The starting design is a helical minibinder of 78 residues that sits against the type I-E CRISPR-associated protein Cas6/Cse3/CasE from Acetobacteraceae.

Target sequence: MTVGFLSRVALRRDASVQALAGLLVPQGEGRQHGAAHHLLWVLFGDDPSRIRDFLWRQTEPGHFMILSARKPVDSHGLFEIESREFTPKLREGNRLRFLLRVNATIDRKVPGRKRSQRHDVVMDALYKLPPRERAAARESLVTTAMEAWLARQGHRTGFELKEGKLAIESCDVLHIPRAQGQGKATFGVVDVTGELCVRTPDLFTQALMQGFGRARAFGCGLMLVRRTI

Starting binder sequence: QEFKLTREELSEVLEIFRKLYPVLKKSEDARDYLVSVAAEFLKYLKKNNPEFFSSAKDFFKSFFSEEDLEKIFKGVNQ

Structure prediction before any mutation:
């Protein structure tokens, strides 16, 4: 129902763009998330102070998938772009495989406070372990936390997570520099794959366009899906 | 892998900076991002194409603001 564009976007391979590639999108320790956060705005000819109306993830250095309301345009000679209309024809009962890079948060009521506090579910799960045990138990604890979080998202956004199919592909903590001496944005990022069943197609389609979790400006929240049957 | 640029490739890179600046300067964070990239590019030239360093600096002076140029040149020396 909701119409948008799903695009594959890559830095051009010619020598001039490639001389800049590592500077435009530096790799490692979250730098690619912060750099691409600014760079991809040029695809939409936008004032970067606008409310962001696209989701993205990096698939490999200098390569991105973008889900957007507006069709991306390369006016600056930086990118190769392949776009198609995003018109998911989802029905209740459809079974999908998904890939999601996400900052999974919950709001938790803290005793003695009027306001809920936002917690990163992966960081919370790992914080409970002694340091010497974290490597051995990390994948299991992260998987359990993400299953609970995704089940909650599915209840709210019209899908059912398929038990036993969730895999944690990576889990990192990012530190994204900010301008104006505000320090760094710090948050957890998890890459997950799994299977789901669509329960409320219109609600799930809206959720796909809005994105899941936080840190969407930094390349999180884009759920990519394909049919399994 | 670093490599030497031809004069034509340098020209194309410099035009990319000129085209990006009007868009990215509209946000202070995006402007600082571009300033950082420009400084790193000048460092790259200093190492790999030192014959182009001065002309690239002169090209940046034609469109970056004085404030941003100061930041770029400060970053080159770090």

Along the binder's first helix, V13, I16 and F17 gather around target L20, while binder L20, V23 and L24 cover target V42. On the second helix, V37, E40 and F41 meet target L23, and Y33 nestles among target L24, A35, H38 and L39, hydrogen bonding to the backbone of that L24. All structures and binding effects here are computed, not measured.

## Variant 1

With K19Q, L20Y and S27A, predicted binding is far weaker. Originally, binder K19 touches target H76, S27 touches target P48, and binder L20 fits among target V42, H76 and L78. Tyrosine may be too bulky for that space, but the variant has no reliable pose to confirm this.

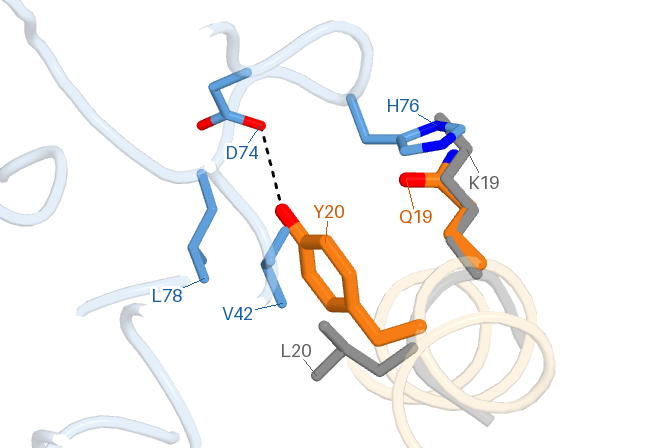
L20Y and K19Q near target V42, H76 and L78, with old side chains gray, new ones orange and target residues blue. Each close-up shows one of several predicted models, with close polar atoms joined by dashes; only those that persist from model to model count as bonds in the text.

## Variant 2

V13M, L20Y and L24R are predicted to destabilize the complex greatly. They replace side chains that meet target S16, L20 and V42, and the binder's placement becomes uncertain. L20Y is again a suspect, although a charged arginine beside nonpolar target V42 could also be costly.

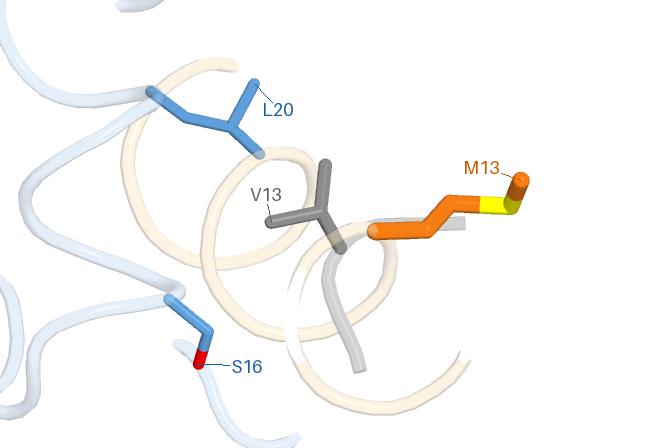
V13M beside target S16 and L20, with the variant laid onto the earlier pose.

## Variant 3

Combining E12H, D29T and Y33F makes predicted binding much weaker. The original residues hydrogen bond to target S16 and the backbones of target A179 and L24, respectively. Phenylalanine keeps the ring but lacks tyrosine's hydroxyl, a plausible loss, though the new contacts cannot be established.

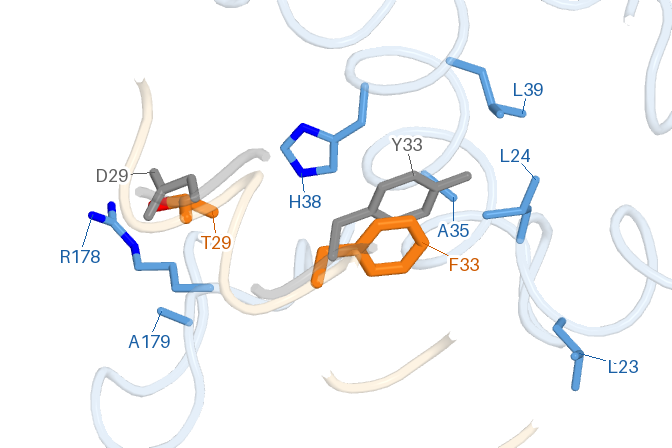
Y33F and D29T with target L24, H38, L39 and A179.

## Variant 4

Predicted binding is weaker with V13A, D29E and K61L. Binder E29 trades a hydrogen bond to the target A179 backbone for a salt bridge with target R178, and binder L5 gains target A19. However, binder A13 and E12 no longer pack against target S16, which may outweigh those gains. Binder position 61 makes no lasting contact either way.

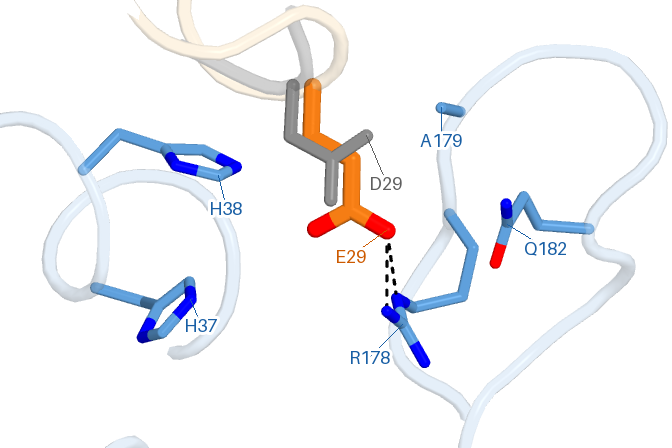
D29E near target H38, R178 and A179.

## Variant 5

L24G, D32S and Y33R weaken predicted binding sharply. No dependable pose emerges. Binder D32 only grazes target A179, so the likelier causes are removing the leucine that covers target V42 and putting a charge in tyrosine's largely nonpolar site.

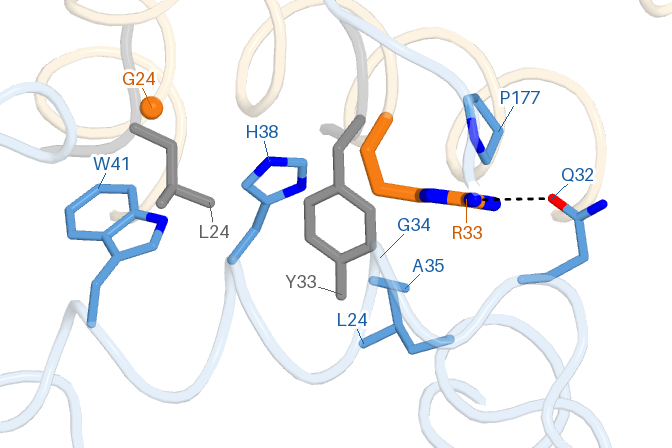
Y33R and L24G with target L24, A35, H38 and W41.

## Variant 6

The complex is predicted to be far less stable with Y33N, V37M and F41Y. All alter the binder face that covers target L20, L23 and L24. Asparagine probably cannot fill the space tyrosine leaves, but the pose is too uncertain to separate the effects.

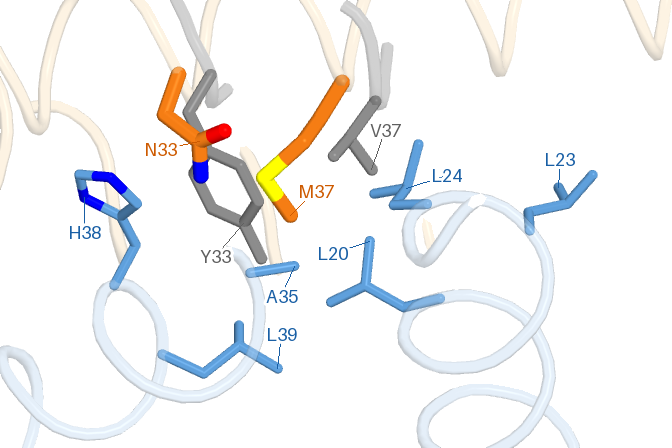
Y33N and V37M among target L20, L23, L24 and H38.

## Variant 7

L24K, K26E and S27G give much weaker predicted binding. The original residues lie against target V42 and P48; their replacements cannot be placed reliably. Lysine may suit the nonpolar patch poorly, and glycine may loosen the binder's loop.

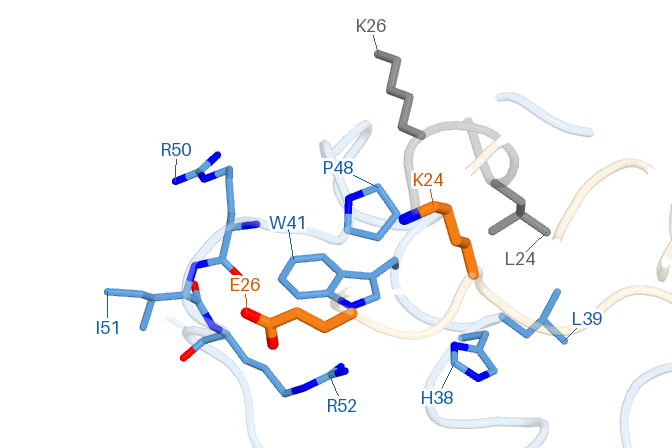
K26E and L24K laid onto the earlier pose, near target H38, W41 and P48.

## Variant 8

Predicted binding falls steeply with E9D, F17A and D29K. Beforehand, these positions touch target A15, L20 and A179, respectively; afterward, no clear pose is found. Losing the phenylalanine ring could leave a hydrophobic gap over target L20.

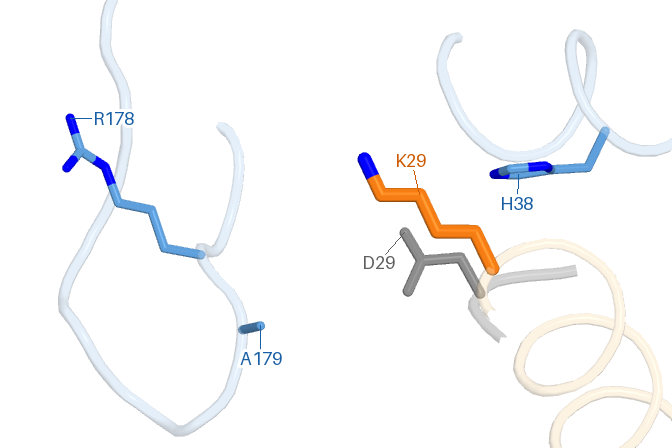
D29K beside target H38, R178 and A179.

## Variant 9

Together, L24M, E28K and V37T are predicted to destabilize the complex severely. Binder M24 keeps target V42 and adds target H38, and T37 still meets target L23. K28, however, loses glutamate's hydrogen bond to target Q180, and binder D29 stops packing against target A179. These losses may matter, as may threonine's polarity beside a leucine.

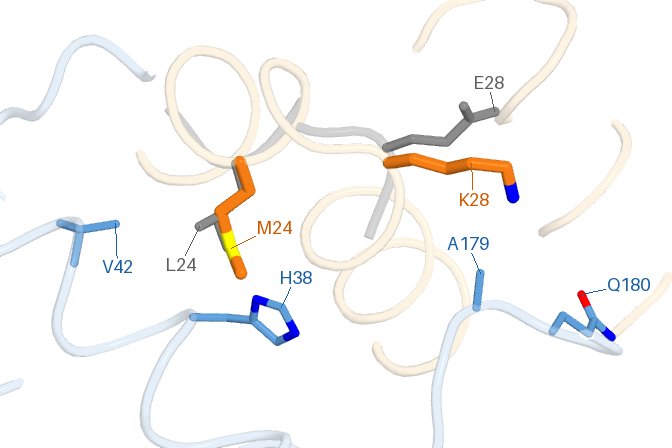
L24M and E28K with target H38, V42, A179 and Q180.

## Variant 10

With S27R, L34F and E40Q, predicted binding is stronger, and this variant replaces the starting design as the best design so far. Binder R27 keeps serine's contact with target P48 and also reaches target W41, whose broad ring suits a long side chain. Q40 still meets target L23, and binder position 34 has no steady contact. Binder K26 gains a hydrogen bond to the target D46 backbone, while D29 loses its bond to target A179. The arginine is a plausible contributor, but is not tested alone.

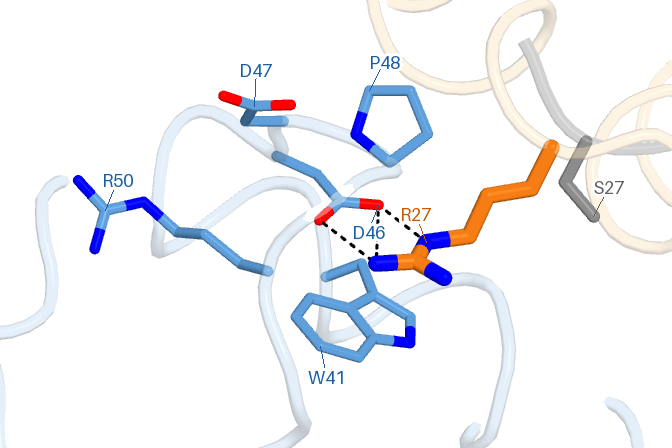
S27R near target W41, D46, D47 and P48.

## Variant 11

Adding D29G, D32K and Y44I is predicted to stabilize the complex, and all are carried forward. Binder I44 rests against target L23, which the tyrosine did not steadily touch. G29 gives up most of aspartate's contact with target H38, and K32 just brushes target A179. Hydrogen bonds involving backbone atoms appear from binder E9, R27 and A30 to target S16, R50 and H38, respectively. Both added nonpolar cover and a subtle settling may help.

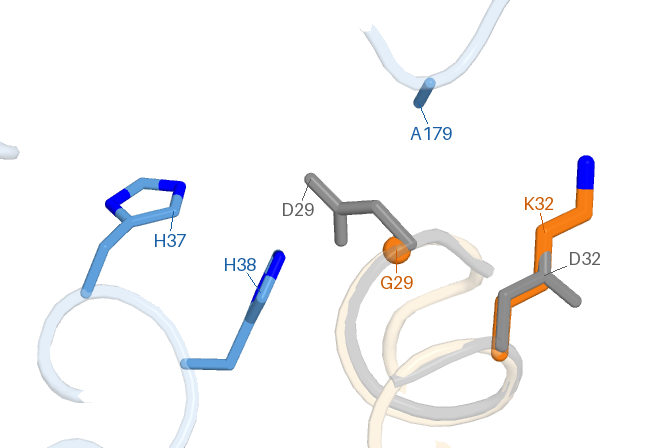
D29G and D32K near target H37, H38 and A179.

## Variant 12

K19T, A30H and Y33L leave predicted binding far weaker than in the best design so far. Binder H30 hydrogen bonds to target H38 and reaches target W41, but T19 nearly loses target H76. L33 keeps only target H38, giving up target A35, L39 and the bond to the target L24 backbone. An underfilled tyrosine site is a likely explanation.

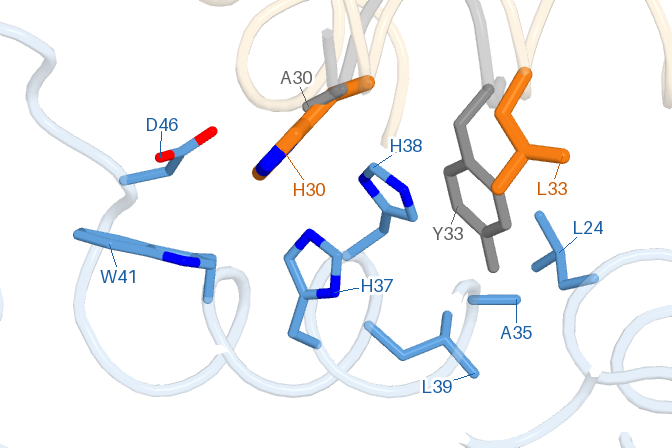
Y33L and A30H among target L24, A35, H38, L39 and W41.

## Variant 13

L10Y, K19S and A30G strengthen predicted binding, making this the best design so far. Where lysine simply lay against target H76, binder S19 adds hydrogen bonds through its backbone and side chain; a short polar residue seems to suit this histidine. Binder L5 gains target A15 and A19, while position 10 still lacks steady contact. The improvement comes despite binder G30 and E9 losing their backbone bonds to target H38 and S16.

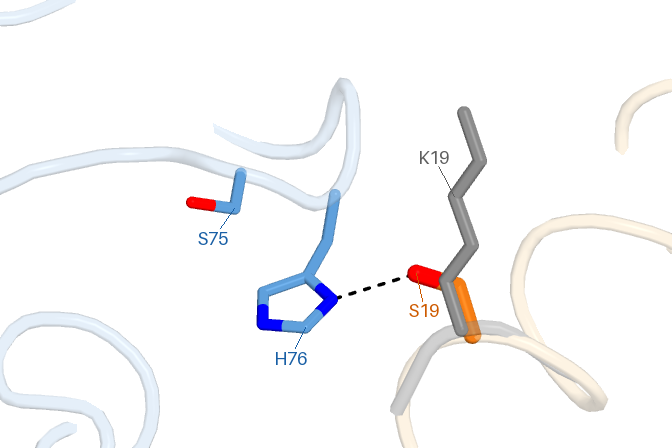
K19S beside target S75 and H76.

## Variant 14

Predicted binding is much weaker after V13M, F17L and Y33R. Binder M13 adds target A19, and L17 retains target L20. R33 hydrogen bonds to the backbone of target L23 instead of L24, and loses packing against target L24 and L39. This suggests that a hydrogen bond cannot stand in for the ring's fit.

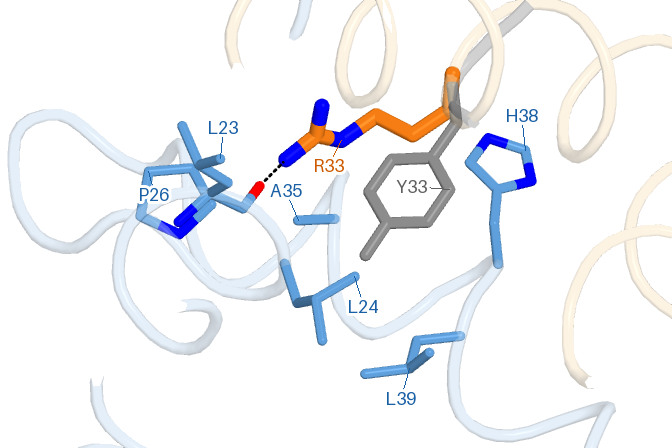
Y33R with target L23, L24, A35, H38 and L39.

## Variant 15

L5M, K26L and F41N are predicted to destabilize the complex greatly. Binder M5 loses target A15, while L26 keeps target P48. N41 hydrogen bonds to the target L23 backbone but leaves target L20. The pose shifts, binder F17 also leaves target L20, and S19 loses a hydrogen bond to target H76. Uncovering the target leucine is probably costly.

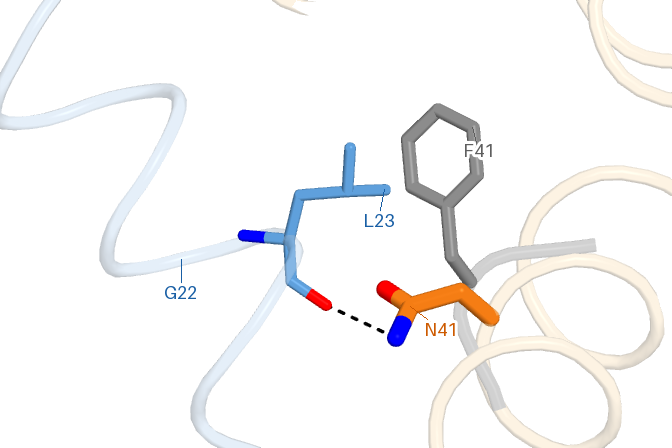
F41N near target G22 and L23, with the old binder laid onto the new pose.

## Variant 16

V23T, K26N and Y33L make predicted binding far weaker. Binder T23 keeps target V42 and adds target D46, but N26 loses target P48. L33 retains only target A35, and binder I44 slips off target L23. Leucine again appears to be a poor substitute for tyrosine.

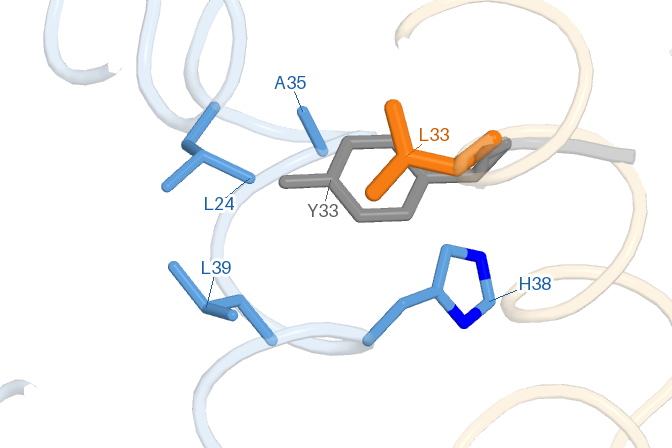
Y33L among target L24, A35, H38 and L39.

## The final design

Variant 13 is the best overall, with far stronger predicted binding than the starting design. It carries L10Y, K19S, S27R, D29G, A30G, D32K, L34F, E40Q and Y44I.

Final binder sequence: QEFKLTREEYSEVLEIFRSLYPVLKKREGGRKYFVSVAAQFLKILKKNNPEFFSSAKDFFKSFFSEEDLEKIFKGVNQ

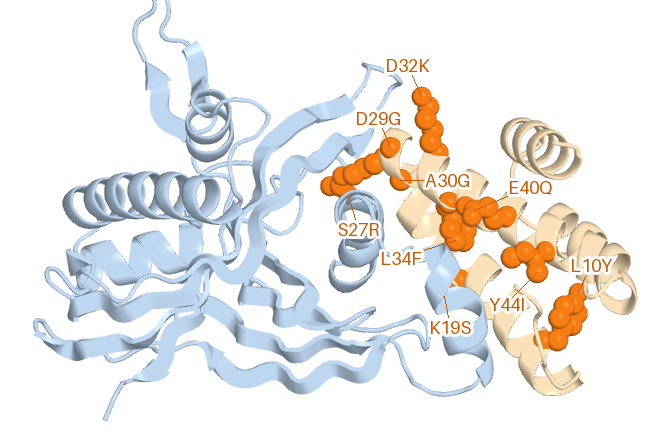
The final complex, with the target pale blue, the binder pale orange and side chains that differ from the start as orange spheres.

The predictions favor a broad hydrophobic binder face: V13, I16, F17 and F41 over target L20; V37, F41 and I44 over target L23; and binder L20, V23 and L24 over target V42. At binder position 33 they favor tyrosine, which combines ring packing with a hydrogen bond to the target backbone. Around this core, favored designs have a small hydrogen-bonding serine at 19 for target H76 and a long arginine at 27 for target W41, P48 and the D47 backbone.

Because the mutations come in groups, each preference is an inference. With that caution, the predictions argue against replacing binder Y33, putting a bulky ring at 20 or a charge at 24, and shrinking F17 or F41. They favor new polar contacts where the hydrophobic packing stays intact.